The surface we are looking at is mostly loops, with a few helical residues alongside, and it mixes greasy, polar and charged side chains. It belongs to the protein with UniProt accession Q9LSS7, and our binder is an antibody Fv.

Here is the target: MGNTSDDDKILSYEDVVLRRSDLDILNGPIFLNDRVIEFYLSFLSTVHSSTTISLIPPSIAFWISNCPDTEYLKDFMKPLNLRDKDLLILPVNDNSNVEVAEGGLHWSLLVYYKEANTFVHHDSYMGVNRWSAKQLFKAVSPFVSNGDASYKECTDTPQQKNGYDCGVFLLATARVICEWFSSGGMKNRDELWFANVKETVPDLVNHLREEILALIKKLMSESVSK

And here is the starting design: VH: QVQLQESGPGLVKPSQTLSLTCSFSGFSLSTSGVGVGWIRQPSGKGLEWLAEIYWDDDKSYNPSLKSRLTISKDTSKNQVSLKITSVTAADTAVYFCARYPGSTFDYWGQGTLVTVSS VL: DIQMTQSTSSLSASVGDRVTITCRASQGISNYLSWYQQKPGKAVKLLIYAASSLQSGVPSRFSGSGSGTDYTLTISSLQQEDFATYFCQQSYSTPYTFGQGTKLEIK

This is the structural model for those sequences.
């Protein structure tokens, strides 16, 4: 296949358009891109179709963190209706240069749980996204909690074994947390989903690329029959 | 408080199997995300990664040596073992074990010298 | 395999000097780079992880920088205890590989 076939659209899913090169990303030992991450977050949103869960796309989370104008941020945030959400899933990227659209090298996850009024940061690479996660927390907190939510680093977050699977850890952690929430949620304020993440994510990340690839192929087949 | 200590035979004859043990304290391999790896250094030379084993018994080996290496753990004893078969003079080195909590070797043992000689 | 190259095998410097040690990867490693200090008769010590993050208990005169393929360890004001051999190491993909080392000697 030439370079033009690598750019070919293979699937439209919700607001995400996947291309053939996105399949190559899943097959290789390379970083997941924004499109694969957004696709799978959109899929989780469909599976956990609750009006109280919001899984925020990477581009939206990035914009929220980097909006320089408080009044413009208020107008942007209004239609998201985040105050009515019980669970927010927010991807974090370490892009520190607002003038570069694709500058970040590391993905992690920030989660808001309304019942505990707490933001929790999960970072599979020794907490290197802590600053970026705190920026996102500060930007979002006024719109969910009047600015009084707690922030927590989860030091028991499973750690990646290679340099390219941070996006896979992000998606696996998001999935486990969504499953935890859909199964009834909080039993103990100090434990939340932490045991579930610790027990499940390490095994899940070994298979998740294959699962996402199989899911995309299944959806492509269903799209052709429509 | 995290400490690792290597033990080995000191001297091994060519063609035999080299067995090394890493005993550690201040952490456990029952903890999610933690592994222990082996690194060696021939005299006056650089460091070479050999193998590692994780809390979930997942293992990784240097491909150039994989056919000769076996790594294992005994979680109840806080020990990790490495075996190297069919040793030659090229296997003469100081052998280190080190803790690997995900992306770096944050604590190392003092090293143990192994000499392969007839 | 990803080759890590430290172009300088030894440096001579005096106490108080600013010292820079460089490391080059044969491909991009996305800041999955560590710096280690080795002294004779002592355990190897982690200094820097994730290219620029300082390990707990390491003096602030040590710093790391770089991205992509090119990385640097800097000691801002050299102390007597800093004379050692310094290794870089990539953790981007197996096999994990080390630079050959840069020995820092007293002038």
């Amino acid at each position: 296949m030439g370079n033009t076939s690598d750019d070919d659209k293979i699937l439209s899913y919700e607001d995400v358009v996947l291309r053939r090169s996105d399949l190559d990303i899943l097959n290789g030992p390379i970083f997941l891109n924004d499109r694969v991450i957004e696709f799978y977050l959109s899929f989780l949103s469909t599976v956990h179709s609750s009006t109280t869960i919001s899984l925020i796309p990477p581009s939206i989370a990035f914009w929220i963190s980097n909006c320089p104008d408080t009044e413009y941020l208020k107008d942007f945030m209004k239609p998201l209706n985040l105050r009515d959400k019980d669970l927010l899933i927010l991807p974090v990227n370490d892009n520190s240069n607002v003038e570069v659209a694709e500058g970040g090298l590391h993905w992690s996850l920030l989660v808001y749980y309304k019942e505990a009024n707490t933001f929790v940061h999960h970072d599979s690479y020794m907490g290197v996204n802590r600053w970026s996660a705190k920026q996102l927390f500060k930007a979002v907190s006024p719109f969910v909690s009047n600015g009084d939510a707690s922030y927590k680093e989860c030091t028991d977050t499973p750690q990646q074994k290679n340099g390219y699977d941070c996006g896979v850890f992000l998606l696996a952690t998001a999935r486990v947390i969504c499953e935890w929430f859909s199964s009834g949620g909080m039993k103990n304020r100090d434990e939340l989903w932490f045991a579930n993440v610790k027990e499940t994510v390490p095994d899940l990340v070994n298979h998740l690329r294959e699962e996402i690839l199989a899911l995309i192929k299944k959806l492509m087949s269903e799209s052709v029959s429509k | 408080q995290v400490q690792l200590q290597e033990s080995g035979p000191g001297l091994v004859k060519p063609s035999q199997t080299l067995s090394l043990t890493c005993s550690f304290s201040g952490f456990s391999l029952s903890t999610s995300g933690v592994g222990v790896g082996w690194i060696r250094q021939p005299s006056g030379k650089g460091l070479e990664w050999l193998a590692e084993i994780y809390w979930d018994d997942d293992k990784s080996y240097n491909p150039s040596l994989k056919s000769r290496l076996t790594i294992s753990k005994d979680t109840s004893k806080n020990q990790v073992s490495l075996k190297i078969t069919s040793v030659t003079a090229a296997d003469t080195a100081v052998y280190f074990c080190a803790r690997y909590p995900g992306s770096t070797f944050d604590y190392w043992g003092q090293g143990t010298l192994v000499t392969v000689s007839s | 395999d990803i080759q890590m190259t430290q172009s300088t095998s030894s440096l001579s410097a005096s106490v108080g000097d600013r010292v820079t040690i460089t490391c080059r990867a044969s491909q991009g490693i996305s800041n999955y780079l560590s710096w280690y200090q080795q002294k004779p008769g002592k355990a190897v010590k982690l200094l820097i992880y994730a290219a620029s993050s300082l390990q707990s208990g390491v003096p602030s005169r040590f710093s790391g920088s770089g991205s992509g393929t090119d990385y640097t360890l800097t000691i801002s004001s050299l102390q007597q205890e800093d004379f050692a051999t310094y290794f870089c190491q990539q953790s981007y993909s197996t096999p994990y590989t080390f630079g050959q080392g840069t020995k820092l000697e007293i002038k």

Every structure and every effect on binding here is computed, and none has been measured. Residues are numbered sequentially along each chain, not by an antibody scheme. Each step mutates the best design so far, which we call the template.

Our first step combines heavy-chain E52Y/G102A with light-chain A50Y. The starting design has no reliable pose, so we cannot say what the old residues touch. What these mutations produce is essentially unaltered predicted binding. The pose remains uncertain, and we keep the template.

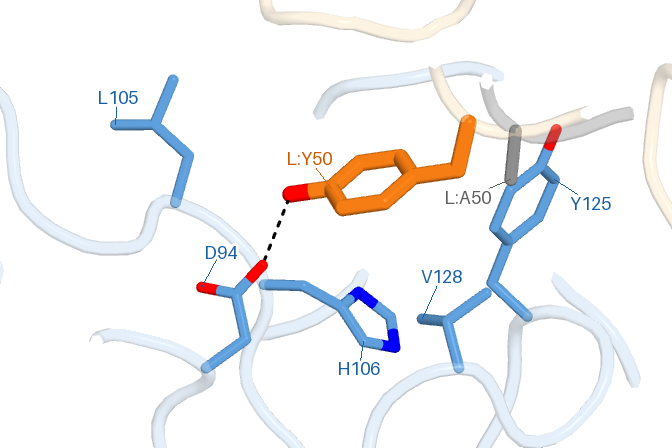
Light-chain A50Y is shown near target D94, Y125 and V128, with the old side chain gray, the new one orange and target residues blue. Each close-up shows one of several predicted models, with close polar atoms joined by dashes; the description keeps to bonds found in a majority of the models.

Step two pairs heavy-chain E52H with light-chain S91G, again with no known contacts to begin from. The variant shows equally poor predicted binding, and offers no dependable interface to interpret.

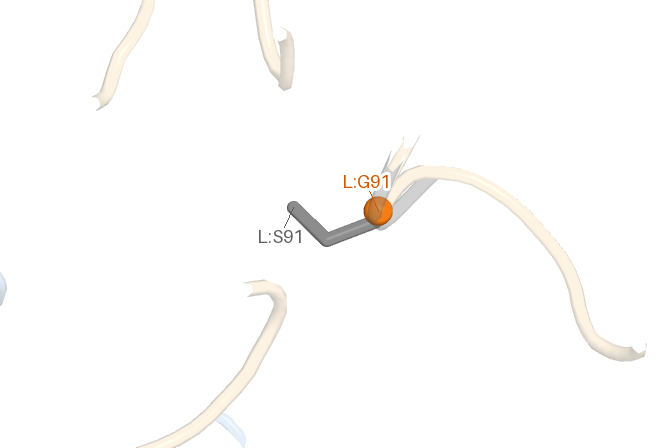
Light-chain S91G is shown with the old binder laid onto the new pose and no target residue close enough to draw.

Step three tries heavy-chain E52H/G102A, in CDR-H2 and CDR-H3. The modelled interface afterward is plausibly just as unstable as before, and neither mutation is kept.

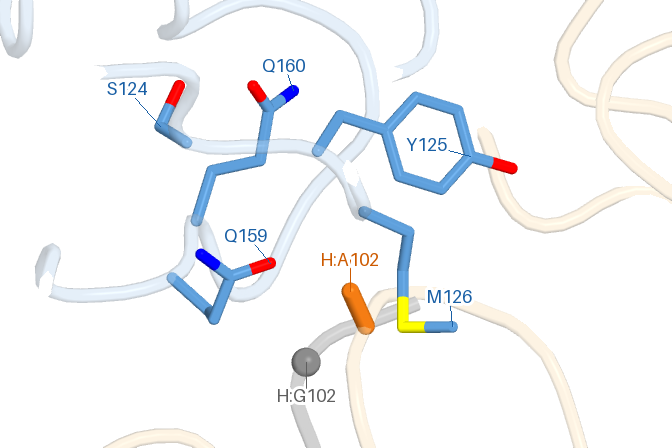
Heavy-chain G102A appears with target Y125, M126, Q159 and Q160.

Step four is heavy-chain E52H/P101W, which puts a bulky ring in CDR-H3. With these in place, the binder is predicted to fare as poorly as the template, and its position is still unresolved.

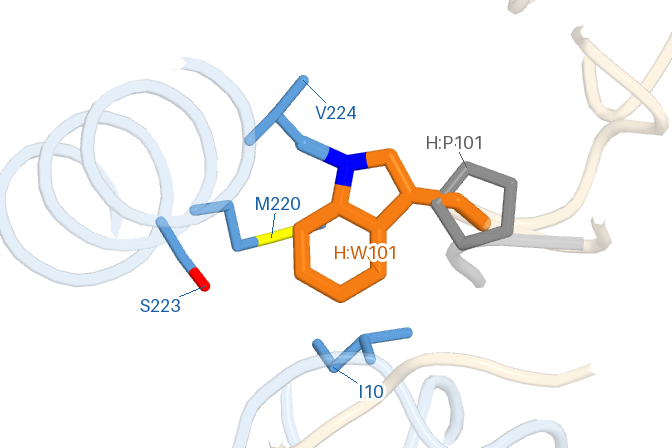
Heavy-chain P101W appears near target I10, M220, S223 and V224, with the old binder laid onto the new pose.

Step five joins heavy-chain E52Y to light-chain A50Y, still on the starting design. What this pair produces is far tighter predicted binding, and it becomes the template. Now we have a credible pose. Heavy-chain Y52 rests against target K161, while light-chain Y50 hydrogen-bonds to target D94 and lies against target Y125 and V128. Tyrosine probably suits both sites because its ring can cover nonpolar surface, including a lysine's stem, though we cannot divide the credit. Notice that step one differs only by heavy-chain G102A, so in that setting the alanine cancels the gain.

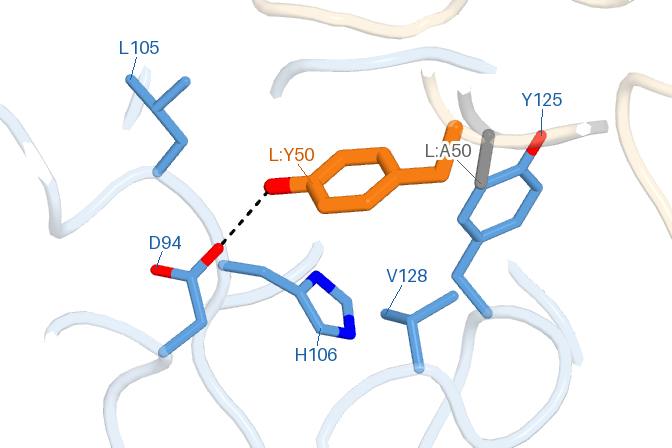
Light-chain A50Y is drawn among target D94, L105, H106, Y125 and V128.

Step six makes heavy-chain G102A and light-chain S53T/Q55E. The glycine grazes target Y125, Q159 and Q160, the serine target V128, and the glutamine target M126. The variant shows far poorer predicted binding and is dropped. The pose is uncertain again. Given step one, I suspect the alanine crowds or stiffens its loop, but the light-chain mutations may contribute.

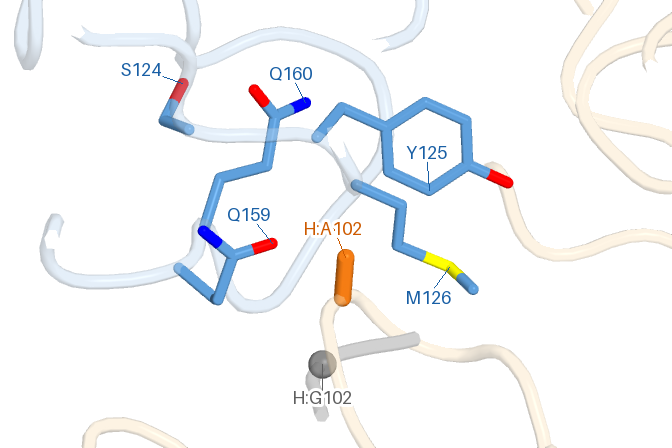
Heavy-chain G102A sits beside target S124, Y125, M126, Q159 and Q160.

Step seven brings heavy-chain G33S/Y100L/G102A and light-chain G28R/S30T. Beforehand, heavy-chain Y100 leans on target K161, heavy-chain G102 has those same glancing contacts, and light-chain S30 brushes target L105. The other two have no regular partner. The modelled interface afterward is plausibly more stable, and all five mutations carry forward.

Heavy-chain S33 now hydrogen-bonds with target D156 through both side chain and backbone. Heavy-chain A102 nestles against target Y125 and M126, and heavy-chain S103 and T104 gain hydrogen bonds to that tyrosine. Light-chain T30 meets target L105, while light-chain R28 and heavy-chain L100 make no lasting contact. Hydrogen bonds to the target backbone at Q159 and Q160 are lost. Perhaps the new anchor shifts the binder enough to accommodate the alanine, but no single mutation is isolated here.

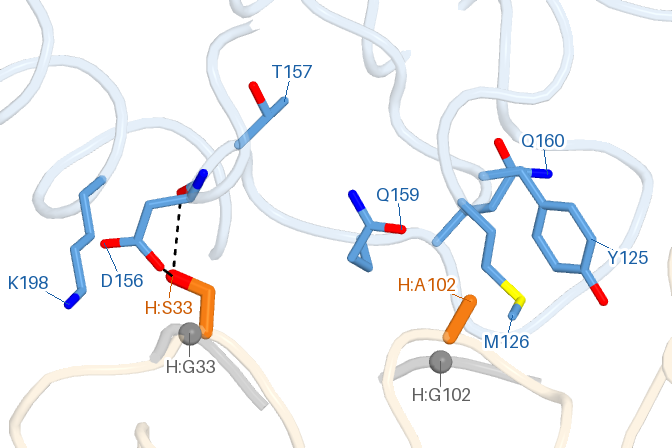
Heavy-chain G33S/G102A is shown with target Y125, M126, D156 and K198.

Step eight tries heavy-chain S30D/L100Y. The serine skims target K198, and the leucine has no partner. With these in place, the binder appears to match the template in predicted binding, so neither is kept. The tyrosine regains target K161, but hydrogen bonds from heavy-chain S33 and T104 drop away. The aspartate forms no salt bridge with target K198, which may be why its charge adds little.

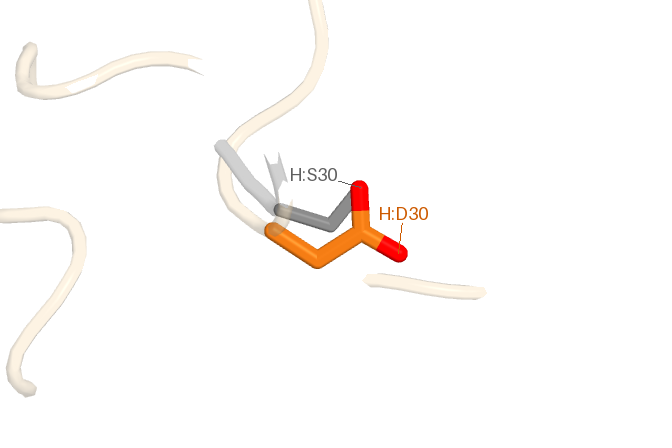
Heavy-chain S30D is shown with no target residue near enough to draw.

Step nine is light-chain N31H/T94E. The asparagine lies against target L105, and the threonine has no consistent contact. Predicted binding comes out about unaltered, and the template stays. Target E102 now meets the histidine, forms a salt bridge with light-chain R28 and hydrogen-bonds to light-chain S67. Meanwhile, some heavy-chain contacts with target D156 and P202 disappear, so gains and losses may cancel.

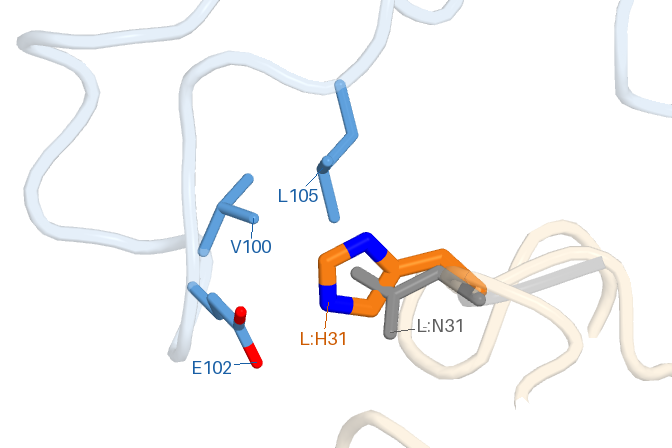
Light-chain N31H appears with target V100, E102 and L105.

Step ten repeats light-chain N31H/T94E and adds heavy-chain D57K/L100Y, at two positions without a regular partner. The variant shows roughly unchanged predicted binding and is set aside. This time the histidine stays on target L105 and the tyrosine reaches target K161, but neither new charge finds a salt bridge. Nearby contacts reshuffle, seemingly for no net benefit.

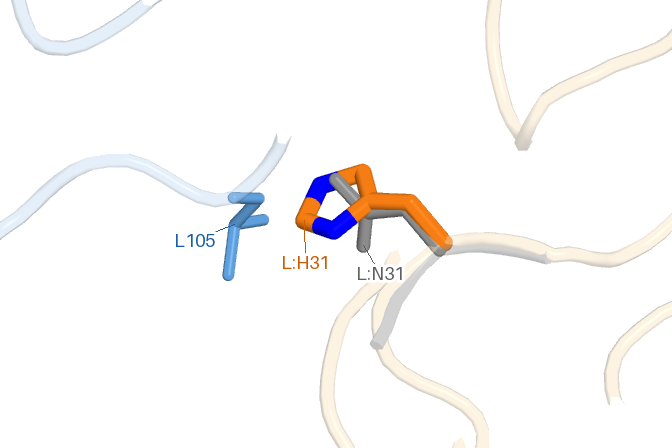
Light-chain N31H is drawn beside target L105.

Step eleven combines heavy-chain S32N/L100Y with light-chain S93N. The heavy-chain serine grazes target D156 and K198, the light-chain serine grazes target Y164, and the leucine is unengaged. The modelled interface is plausibly as stable as before, so we keep the template. Neither asparagine makes firm contact. The tyrosine meets target K161 and heavy-chain A102 gains contacts, perhaps offset by lost hydrogen bonds from heavy-chain T104 and light-chain Y50.

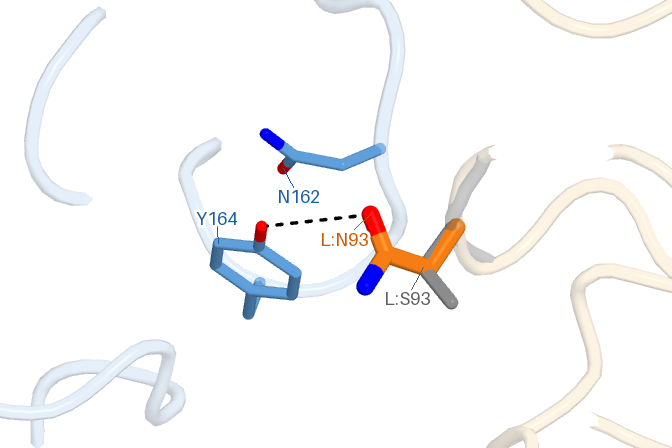
Light-chain S93N sits near target N162 and Y164.

Step twelve makes heavy-chain D57K and light-chain N31H/S34A/T94E. Of the old residues, only the asparagine consistently touches the target, at L105. With these in place, the binder is predicted to outbind the template slightly, and it takes over. The histidine keeps that contact, the other three remain unengaged, and the backbone of heavy-chain T31 gains a hydrogen bond to target K198. Contacts at the mutated sites do not explain this small gain.

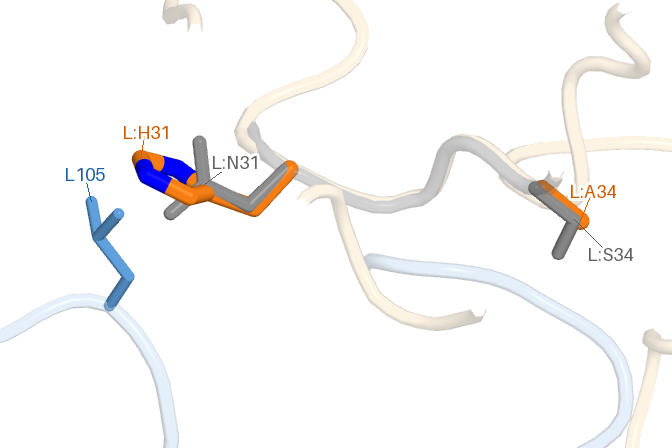
Light-chain N31H/S34A is shown with target L105.

Step thirteen pairs heavy-chain A102T with light-chain Y92N. The alanine sits against target Y125 and M126, while the tyrosine covers target G163 and Y164 and shares a backbone hydrogen bond with that glycine. What these mutations produce is far weaker predicted binding, and we discard them. The asparagine keeps the backbone bond but loses the ring's packing. The threonine adds contacts with target Q159 and Q160, yet heavy-chain S103 loses its hydrogen bond to target Y125, and heavy-chain T104 leaves target M126. The missing ring, a crowded CDR-H3, or both could be responsible.

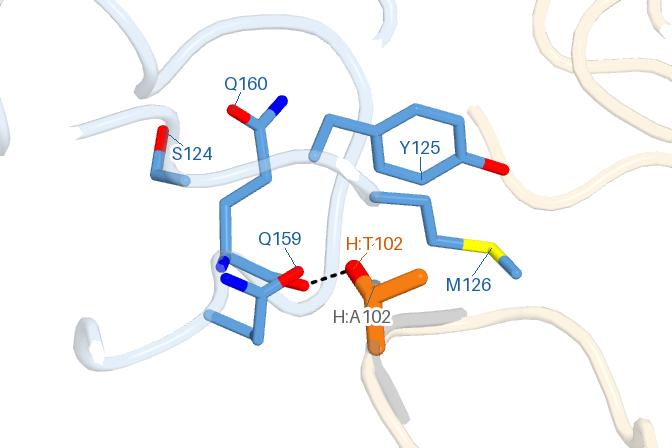
Heavy-chain A102T appears among target Y125, M126, Q159 and Q160.

Step fourteen tries heavy-chain L100Y with light-chain H31N/A51T. Only the histidine has a regular partner, target L105. The variant shows about the same predicted binding, and the template stands. The asparagine moves to target G104, the threonine finds no partner, and the tyrosine meets target K161. Losing the heavy-chain T31 hydrogen bond may balance small gains elsewhere.

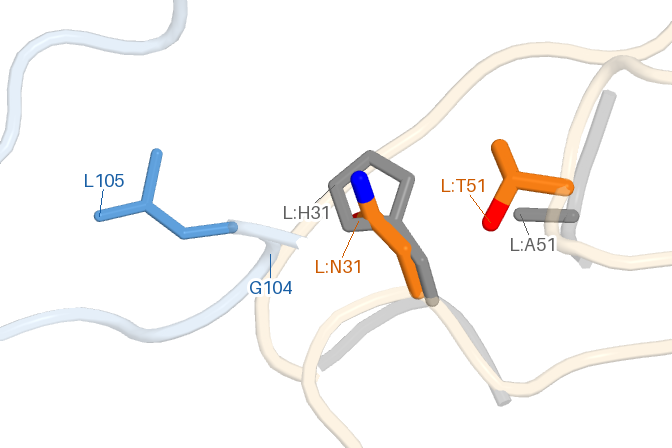
Light-chain H31N/A51T is drawn with target G104 and L105.

Step fifteen makes heavy-chain L100Y alone, replacing the unengaged leucine. The modelled interface is plausibly as stable as before, and the leucine stays. The tyrosine lies against target K161, and heavy-chain A102 adds contacts with target Y125 and Q159. Other residues already surround that lysine, so another ring may be redundant.

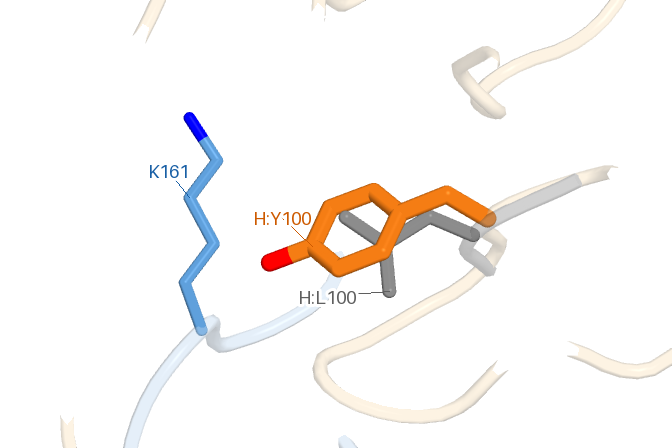
Heavy-chain L100Y sits beside target K161.

The best design, then, comes from step twelve, and it is predicted to bind far better than the start, with a confidently modelled interface. It carries heavy-chain G33S/E52Y/D57K/Y100L/G102A and light-chain G28R/S30T/N31H/S34A/A50Y/T94E.

Here is its sequence: VH: QVQLQESGPGLVKPSQTLSLTCSFSGFSLSTSSVGVGWIRQPSGKGLEWLAYIYWDKDKSYNPSLKSRLTISKDTSKNQVSLKITSVTAADTAVYFCARLPASTFDYWGQGTLVTVSS VL: DIQMTQSTSSLSASVGDRVTITCRASQRITHYLAWYQQKPGKAVKLLIYYASSLQSGVPSRFSGSGSGTDYTLTISSLQQEDFATYFCQQSYSEPYTFGQGTKLEIK

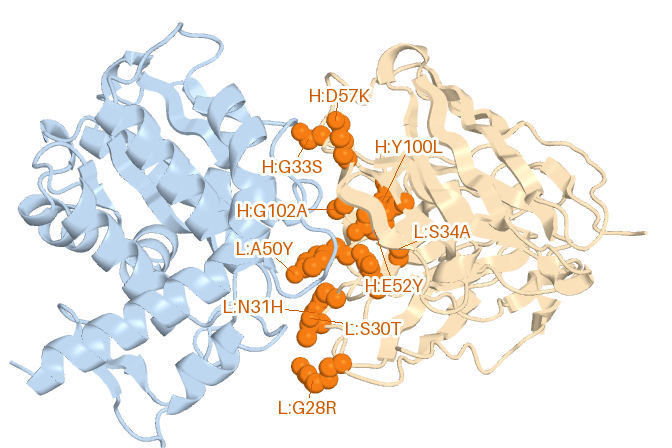
The whole final complex shows the target in pale blue, the binder in pale orange, and side chains that differ from the start as orange spheres.

So what does this target want? The predictions favor aromatic rings backed by hydrogen bonds. Target K161 takes heavy-chain Y52 and Y54, plus a salt bridge from heavy-chain D58. The target patch of Y125, M126 and V128 takes light-chain Y32, Y49 and Y50, along with a compact CDR-H3 offering hydroxyls at heavy-chain 103 and 104. Around these, a small hydrogen-bonding serine at heavy-chain 33 suits target D156, heavy-chain W55 covers target K198 and P202, and light-chain Y92 covers target G163 and Y164.

Heavy-chain 100 accepts leucine or tyrosine, and added peripheral charges show no clear predicted benefit of their own. The predictions argue against enlarging heavy-chain 102 while removing the ring at light-chain 92. They favor keeping that ring and keeping heavy-chain 102 small, since even alanine there depends on the mutations that accompany it.